# Designing a nanobody against a phenylalanine–tRNA ligase B5 domain

The starting design is a nanobody (VHH) that rests all three CDR loops on a mostly helical patch of its target, the B5 domain of the phenylalanine–tRNA ligase beta subunit from Thermobifida fusca.

Target: VPREPIVVRAGHAGRVAGVDYPVETEIARLRQVGCEVVQEGDTLKVTPPSWRPDLTDPNDLAEEVIRNEGYENIPA

Starting design: QVQLQESGGGLVQPGGSLRLSCAASGFTFSTNFLRWYRQAPGEEREFVAFIGLSPGFTNYADSVKGRFTISRDNGKNTLYLQMNSLKPEDTAVYFCVAVDEDSNESWGQGTQVTVSS

A model of the two together, with the target as the first chain:
């Protein structure tokens, strides 16, 4: 099945984690797991790789960013 | 609209245990990141724990690691916090927080936990 891009707001992963991740960090981590990422204004269009069928929704993507950045700096 | 209601707070002696629950109405939890925060009188809100979507995707503040366990039951649409080995410094109002796919945060009203002899 062709992979449709997942549309997320830029900075979503940081907001979910409660940490100020730069958007560049968010993009870099998604690309590290094999996603293609295109930023269009304040949104990202993210196309997951074919071997990651588990990545279907914005919060799946947020998990990948958080997993690769670590959890220790979750702010209050 | 999303509404969150915490329960299970109360007065407990040091070394005791409590289990907090957070029930959601108006939606299902399955696509939300869920968090617990706490706030002691005169203090800023402090992160306690989060649980993501994947099994075992959890993290804890260092001050509670090893004593608190966050869990979720998507079938009951409920978030839990098991608090063991409670200390006086755990005294606070505990808040349930849900973050949806659009970065919207929803907060409960909080439940008071008091650890005192």
């Amino acid at each position: 099945v062709p992979r449709e891009p997942i549309v997320v707001r830029a900075g979503h992963a940081g907001r979910v984690a409660g940490v100020d991740y730069p958007v560049e960090t968010e993009i870099a981590r998604l690309r590290q797991v094999g996603c293609e990422v295109v930023q269009e204004g304040d949104t990202l269009k993210v196309t997951p790789p074919s071997w990651r069928p588990d990545l279907t929704d914005p919060n799946d993507l947020a998990e990948e960013v958080i997993r690769n950045e670590g959890y220790e700096n979750i702010p209050a | 609209q999303v509404q969150l209601q915490e329960s299970g707070g109360g007065l407990v002696q040091p070394g005791g245990s409590l289990r907090l629950s957070c029930a959601a109405s108006g939606f299902t939890f399955s696509t939300n990141f869920l968090r617990w925060y706490r706030q002691a009188p005169g203090e800023e809100r402090e992160f306690v724990a989060f649980i993501g979507l994947s099994p075992g995707f959890t993290n804890y503040a260092d001050s509670v690691k090893g004593r608190f366990t966050i869990s979720r039951d998507n079938g009951k649409n409920t978030l839990y916090l098991q608090m063991n080995s409670l200390k006086p410094e755990d005294t606070a109002v505990y808040f349930c927080v849900a973050v949806d796919e659009d970065s919207n945060e929803s907060w409960g009203q909080g439940t008071q936990v008091t650890v005192s002899s």

Numbering is sequential along each chain, without an antibody scheme, and residues belong to the binder unless marked as the target's. F33 in CDR1 lies against target V16, N59, E63 and I66. CDR2 extends across target E63, R67 and Y71, while CDR3 reaches target H12, R15 and D57. All structures and all changes in stability described here are computed estimates, not measurements.

## 1. T58V + D100E + S103R

Problem: How does T58V + D100E + S103R affect the starting design?

Solution: It is predicted to destabilize the complex, so the starting design remains the current lead. In CDR3, S103 hydrogen-bonds to target H12 and R15, whereas T58 and D100 only graze the surface. The candidate has no reliable placement. An arginine beside target R15 may cause repulsion, though its effect is not isolated.

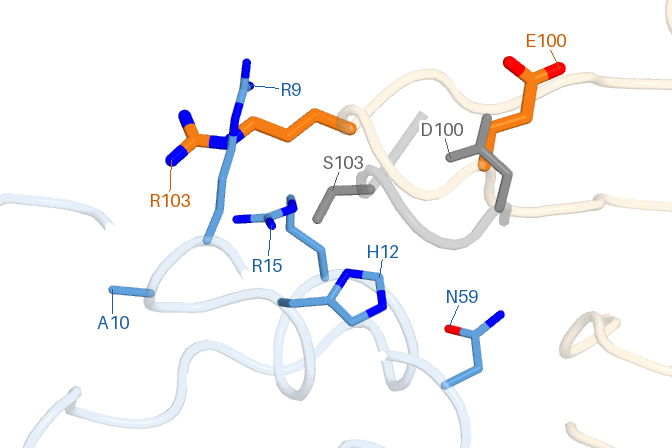
S103R and D100E near target H12, R15 and N59, with old side chains gray, new ones orange and target residues blue. Only one of the repeated predictions is pictured each time, with dashes for its possible hydrogen bonds; a bond that most other predictions lack is treated as absent in the text.

## 2. T31G + G52I

Problem: What follows from T31G + G52I?

Solution: The pair is predicted to destabilize the complex and is dropped. T31 in CDR1 makes a backbone hydrogen bond to target N59, and G52 in CDR2 brushes target E63. The new arrangement is uncertain, but glycine could loosen CDR1, or isoleucine could crowd CDR2.

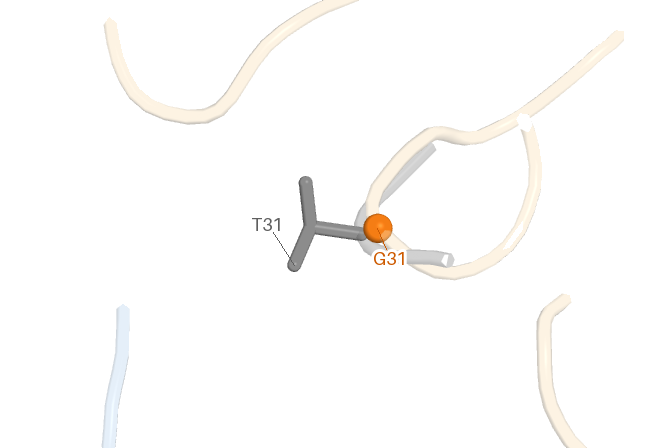
T31G, with no target residue close enough to be drawn.

## 3. E101R + S103A

Problem: How does the CDR3 pair E101R + S103A fare?

Solution: Predicted to stabilize the complex, it becomes the current lead. E101 holds a negative charge near target D57, and R101 replaces that mismatch with a salt bridge, keeping contact with target P58 while giving up target N59. A103 still rests on target R15 but loses serine's hydrogen bonds, and T31 gains contact with target D57. Charge matching is a plausible explanation, although the mutations are not tested separately.

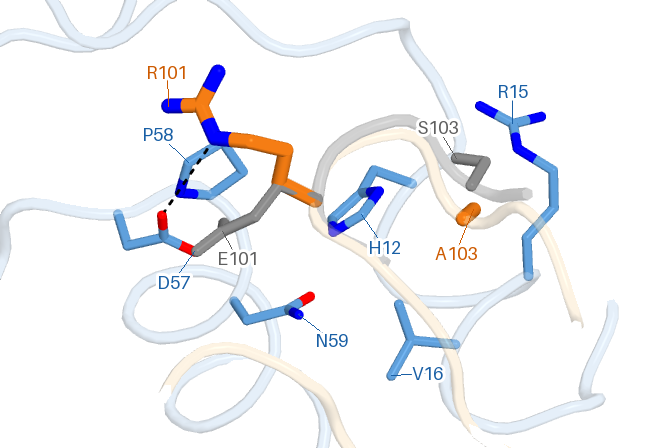
E101R and S103A with target H12, R15, D57, P58 and N59.

## 4. T31N + R35K + G56S

Problem: What does T31N + R35K + G56S do?

Solution: The trio is predicted to stabilize the complex and is carried forward. N31 keeps the backbone hydrogen bond to target N59 but loses threonine's packing against target D57. K35, like arginine, donates a hydrogen bond to the backbone of target V16. Position 56 has no persistent contact before or after. These contacts do not explain the gain.

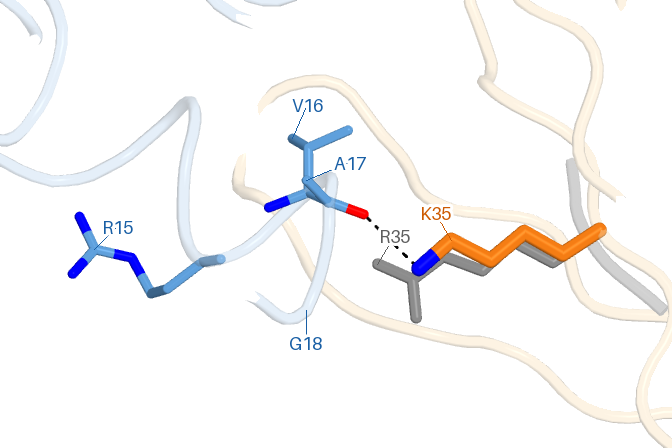
R35K beside target R15, V16, A17 and G18.

## 5. P55G + F57I

Problem: What happens when CDR2 takes P55G + F57I?

Solution: This candidate is predicted to stabilize the complex and takes over as the current lead. I57 retains phenylalanine's contacts with target E63, I66 and R67, but not Y71. F50 gains target V16, L53 shifts its packing from target D60 to E63, and S54 loses its hydrogen bonds to target E63. Position 55 makes no lasting contact either way, yet removing proline alongside a smaller residue 57 may let the loop resettle.

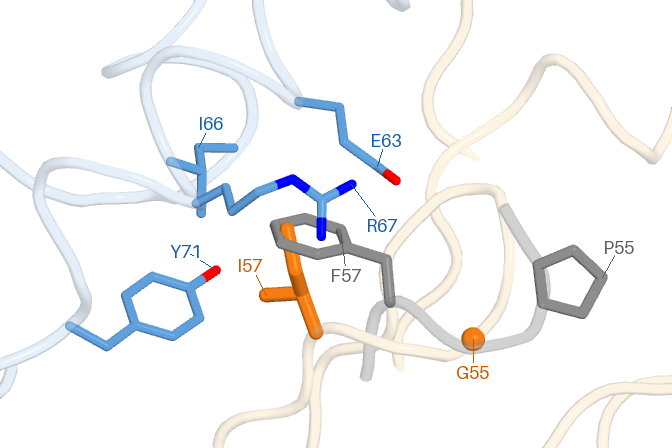
F57I and P55G with target E63, I66, R67 and Y71.

## 6. N31S + I57Q + V99F

Problem: How does N31S + I57Q + V99F compare with the current lead?

Solution: It is predicted to destabilize the complex strongly and is rejected. S31 lacks a hydrogen bond that N31 makes to target D57 in the current lead. Q57 leaves target E63, I66 and R67 for Y71, while F99 preserves valine's contacts. F50 trades target V16 for I74, and framework F47 meets target I74 and P75. The new contacts apparently cannot replace those lost.

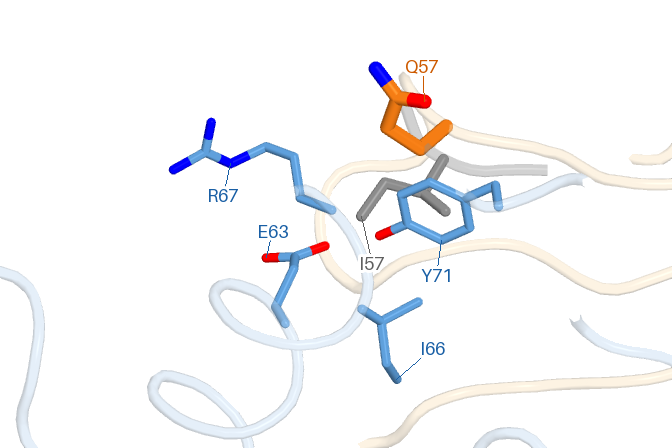
I57Q with target E63, I66, R67 and Y71.

## 7. F50L + T58S + V99A

Problem: What is the effect of F50L + T58S + V99A?

Solution: Together they are predicted to destabilize the complex, and none is kept. F50 spans target V16 and Y71, whereas L50 reaches only target A17. S58 loses a marginal contact with target Y71, and A99 retains valine's partners. Smaller side chains probably cover this hydrophobic surface less completely.

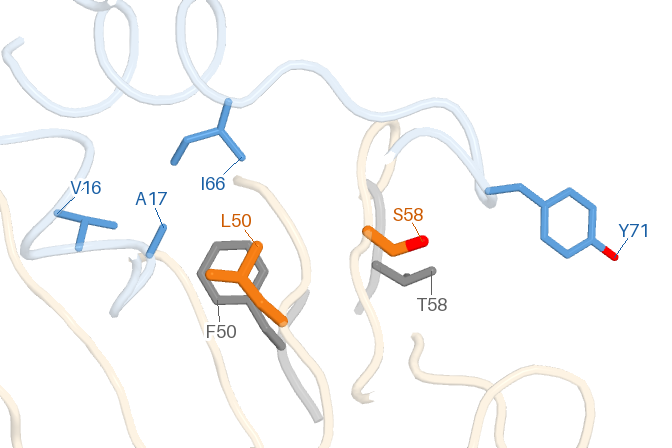
F50L and T58S near target V16, A17, I66 and Y71.

## 8. N32S + F33Y

Problem: How does N32S + F33Y in CDR1 fare?

Solution: The pair is discarded, being predicted to destabilize the complex greatly. Position 32 stays in faint contact with target N59. Y33 keeps the ring's packing and adds hydrogen bonds to the backbone of target N59 and E63, while R101 slips off target P58. Burying a hydroxyl against a helix may cost more in lost hydration than the new bonds repay.

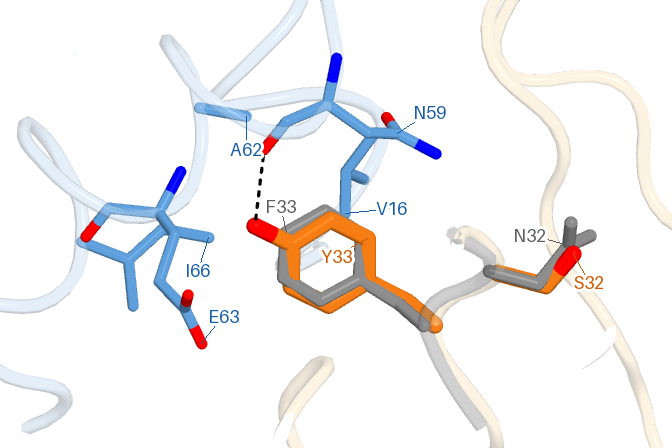
F33Y and N32S with target V16, N59, A62, E63 and I66.

## 9. K35L + N59T + R101H

Problem: What comes of K35L + N59T + R101H?

Solution: A large destabilization is predicted, so the current lead stands. There, K35 bonds to the backbone of target V16, binder N59 leans on target Y71, and R101 pairs with target D57. The candidate cannot be placed dependably. Leucine's side chain cannot donate a hydrogen bond and histidine is mostly neutral, so two polar anchors are probably weakened.

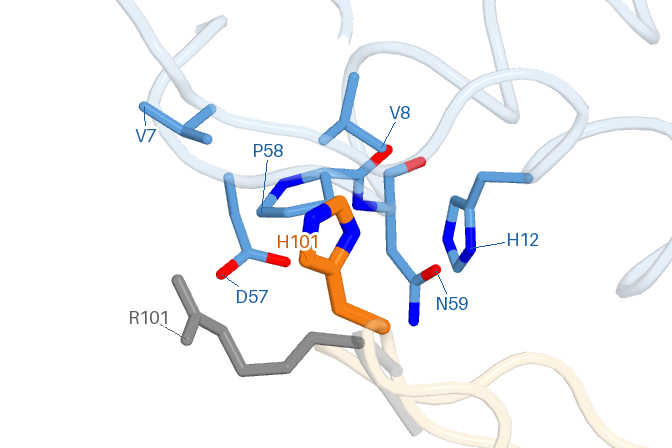
R101H laid onto the earlier design's pose, near target H12, D57, P58 and N59.

## 10. F33R + S54Q

Problem: How does the complex respond to F33R + S54Q?

Solution: These mutations are predicted to destabilize it severely and are dropped. F33 nestles among target V16, A62 and I66, while S54 only skims target E63. No trustworthy binding geometry emerges, perhaps because arginine brings a charge into a largely nonpolar site.

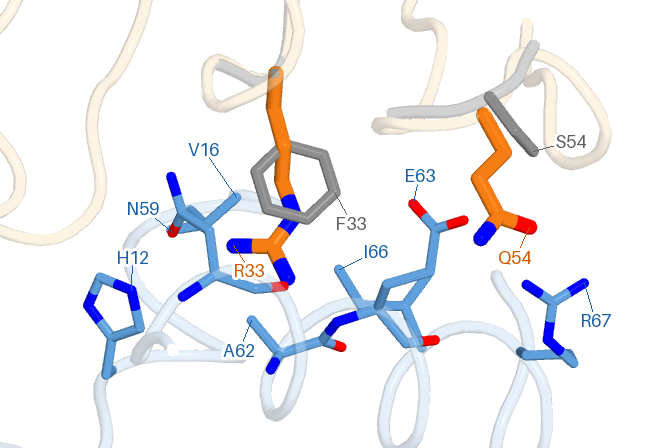
F33R and S54Q laid onto the earlier design's pose, near target V16, A62, E63, I66 and R67.

## 11. K35I + V99Q

Problem: What does K35I + V99Q do?

Solution: This pair is predicted to destabilize the complex sharply and is not retained. K35 and V99 both engage target V16, through a hydrogen bond and packing respectively. The new contacts are unresolved, but the mutations remove a donor at one position and add polarity at the other, which may suit neither.

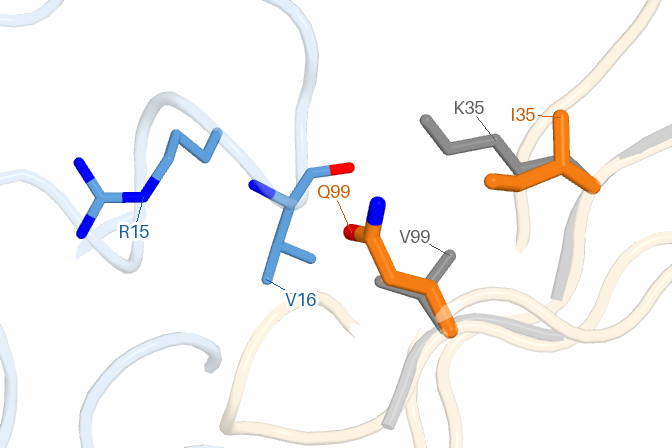
V99Q and K35I laid onto the earlier design's pose, beside target R15 and V16.

## 12. S56R + D100Q

Problem: What happens with S56R + D100Q?

Solution: The prediction is a strong destabilization, leaving the current lead unchanged. S56 lies at the fringe of target E63 and R67, and R56 brings a positive charge close to that arginine. Q100 loses D100's backbone hydrogen bond to target N59, while R101 exchanges packing on target P58 for a backbone hydrogen bond to target H12. Repulsion and a shifted CDR3 could both contribute.

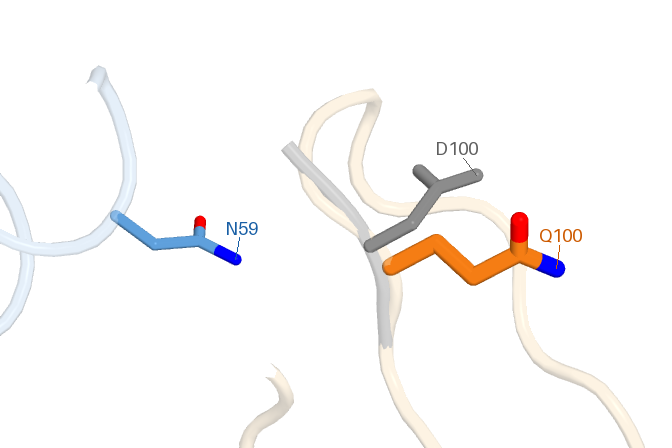
D100Q beside target N59.

## 13. F50Y + V99T

Problem: How does F50Y + V99T fare?

Solution: It is predicted to destabilize the complex greatly and is set aside. F50 and V99 both press against target V16, with F50 also meeting target Y71. The candidate's position is uncertain. Each mutation introduces a hydroxyl, which may be costly to bury here despite the similar shapes.

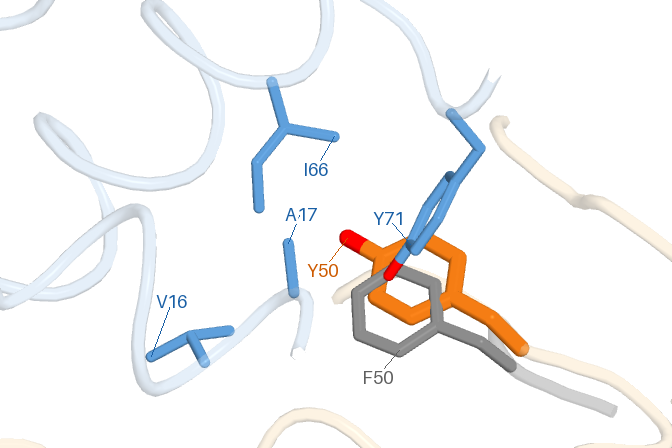
F50Y with target V16, A17, I66 and Y71.

## 14. F33M + L53A

Problem: What results from F33M + L53A?

Solution: Predicted to destabilize the complex severely, the pair is rejected. F33 and L53 both cover target N59 and E63, and the ring extends to target V16, A62 and I66. No convincing placement is found. Flexible methionine and small alanine may leave this surface underfilled even though both are nonpolar.

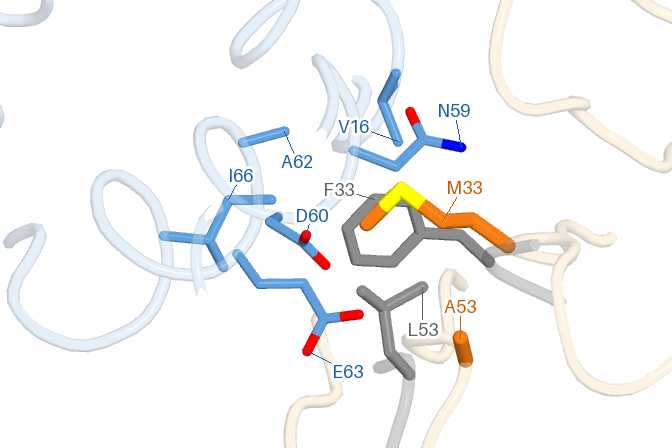
F33M and L53A near target V16, N59, A62, E63 and I66.

## 15. F33L + K35W

Problem: What is the effect of F33L + K35W?

Solution: The current lead stays, as this candidate is predicted to destabilize the complex strongly. It replaces both the ring lying against the target helix and the lysine bonded to target V16's backbone. Its own contacts cannot be assigned. Leucine may fill the ring's site poorly, and tryptophan may be too bulky.

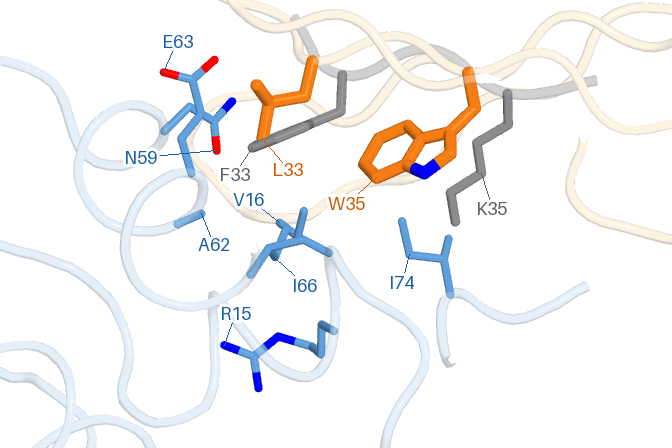
F33L and K35W near target R15, V16, A62, I66 and I74.

## 16. N31F + L53I

Problem: How does N31F + L53I compare with the current lead?

Solution: It is predicted to destabilize the complex and is not adopted. F31 keeps the backbone bond to target N59 but loses the hydrogen bond to target D57. I53 adds target D60 to leucine's contacts, and S54 and S56 gain hydrogen bonds to target E63. The extra contacts may fail to offset a nonpolar ring near an aspartate.

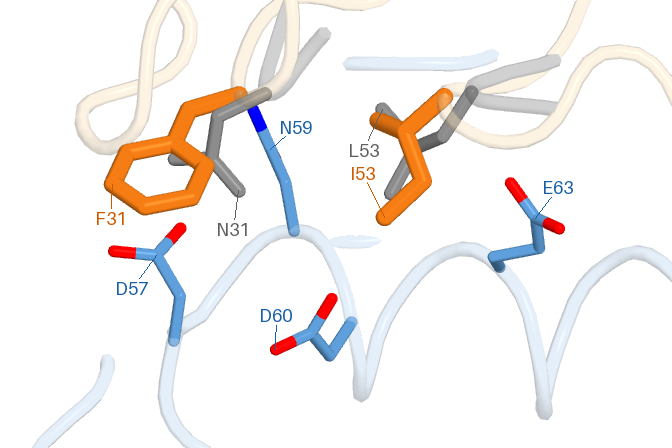
L53I and N31F with target D57, N59, D60 and E63.

## 17. G52Y + L53F + R101L

Problem: What follows from G52Y + L53F + R101L?

Solution: The trio is predicted to destabilize the complex greatly and is dropped. G52 and L53 lie by target E63, and R101 forms the salt bridge to target D57. No reliable arrangement emerges. Leucine cannot make that bridge, and two new rings may crowd CDR2.

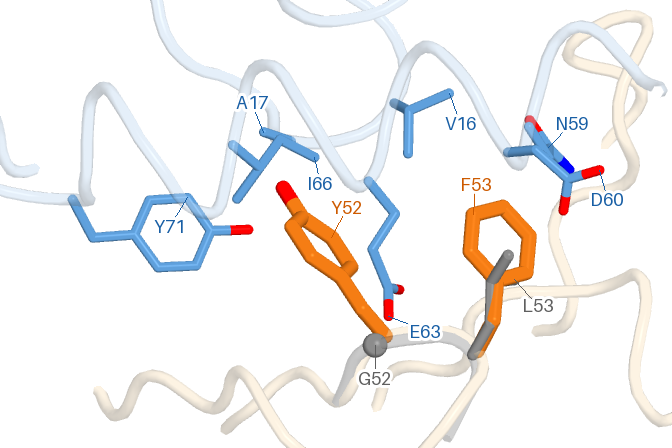
L53F and G52Y laid onto the earlier design's pose, near target V16, N59, E63 and I66.

## The final design and what the target wants

The best design is candidate 5: QVQLQESGGGLVQPGGSLRLSCAASGFTFSNNFLKWYRQAPGEEREFVAFIGLSGSITNYADSVKGRFTISRDNGKNTLYLQMNSLKPEDTAVYFCVAVDRDANESWGQGTQVTVSS

It carries T31N + R35K + P55G + G56S + F57I + E101R + S103A. Its complex is predicted to be far more stable than the starting one, with moderate confidence in the modelled interface.

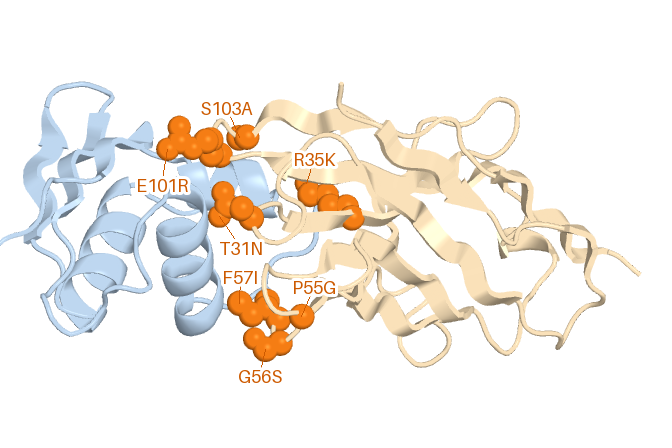
The final complex, with the target pale blue, the binder pale orange and side chains that differ from the start as orange spheres.

The predictions favor a nonpolar center: F33 against target V16, A62 and I66, F50 between target V16 and Y71, and V99 on target V16. Aliphatic L53 and I57 extend this packing along the target helix from N59 to R67.

Around that center, they favor a positive residue at 101 for target D57, a long hydrogen-bond donor at 35 for target V16's backbone, and asparagine at 31, also facing target D57. A small residue suits position 103 beside target R15, while the backbones of 31, 99 and 100 hold target N59.

Because every candidate combines mutations, these preferences remain inferences. The predictions argue against hydroxyls or charges in the nonpolar center, smaller replacements for its rings, bulk at 52, and like charges facing target R15, D57 or R67.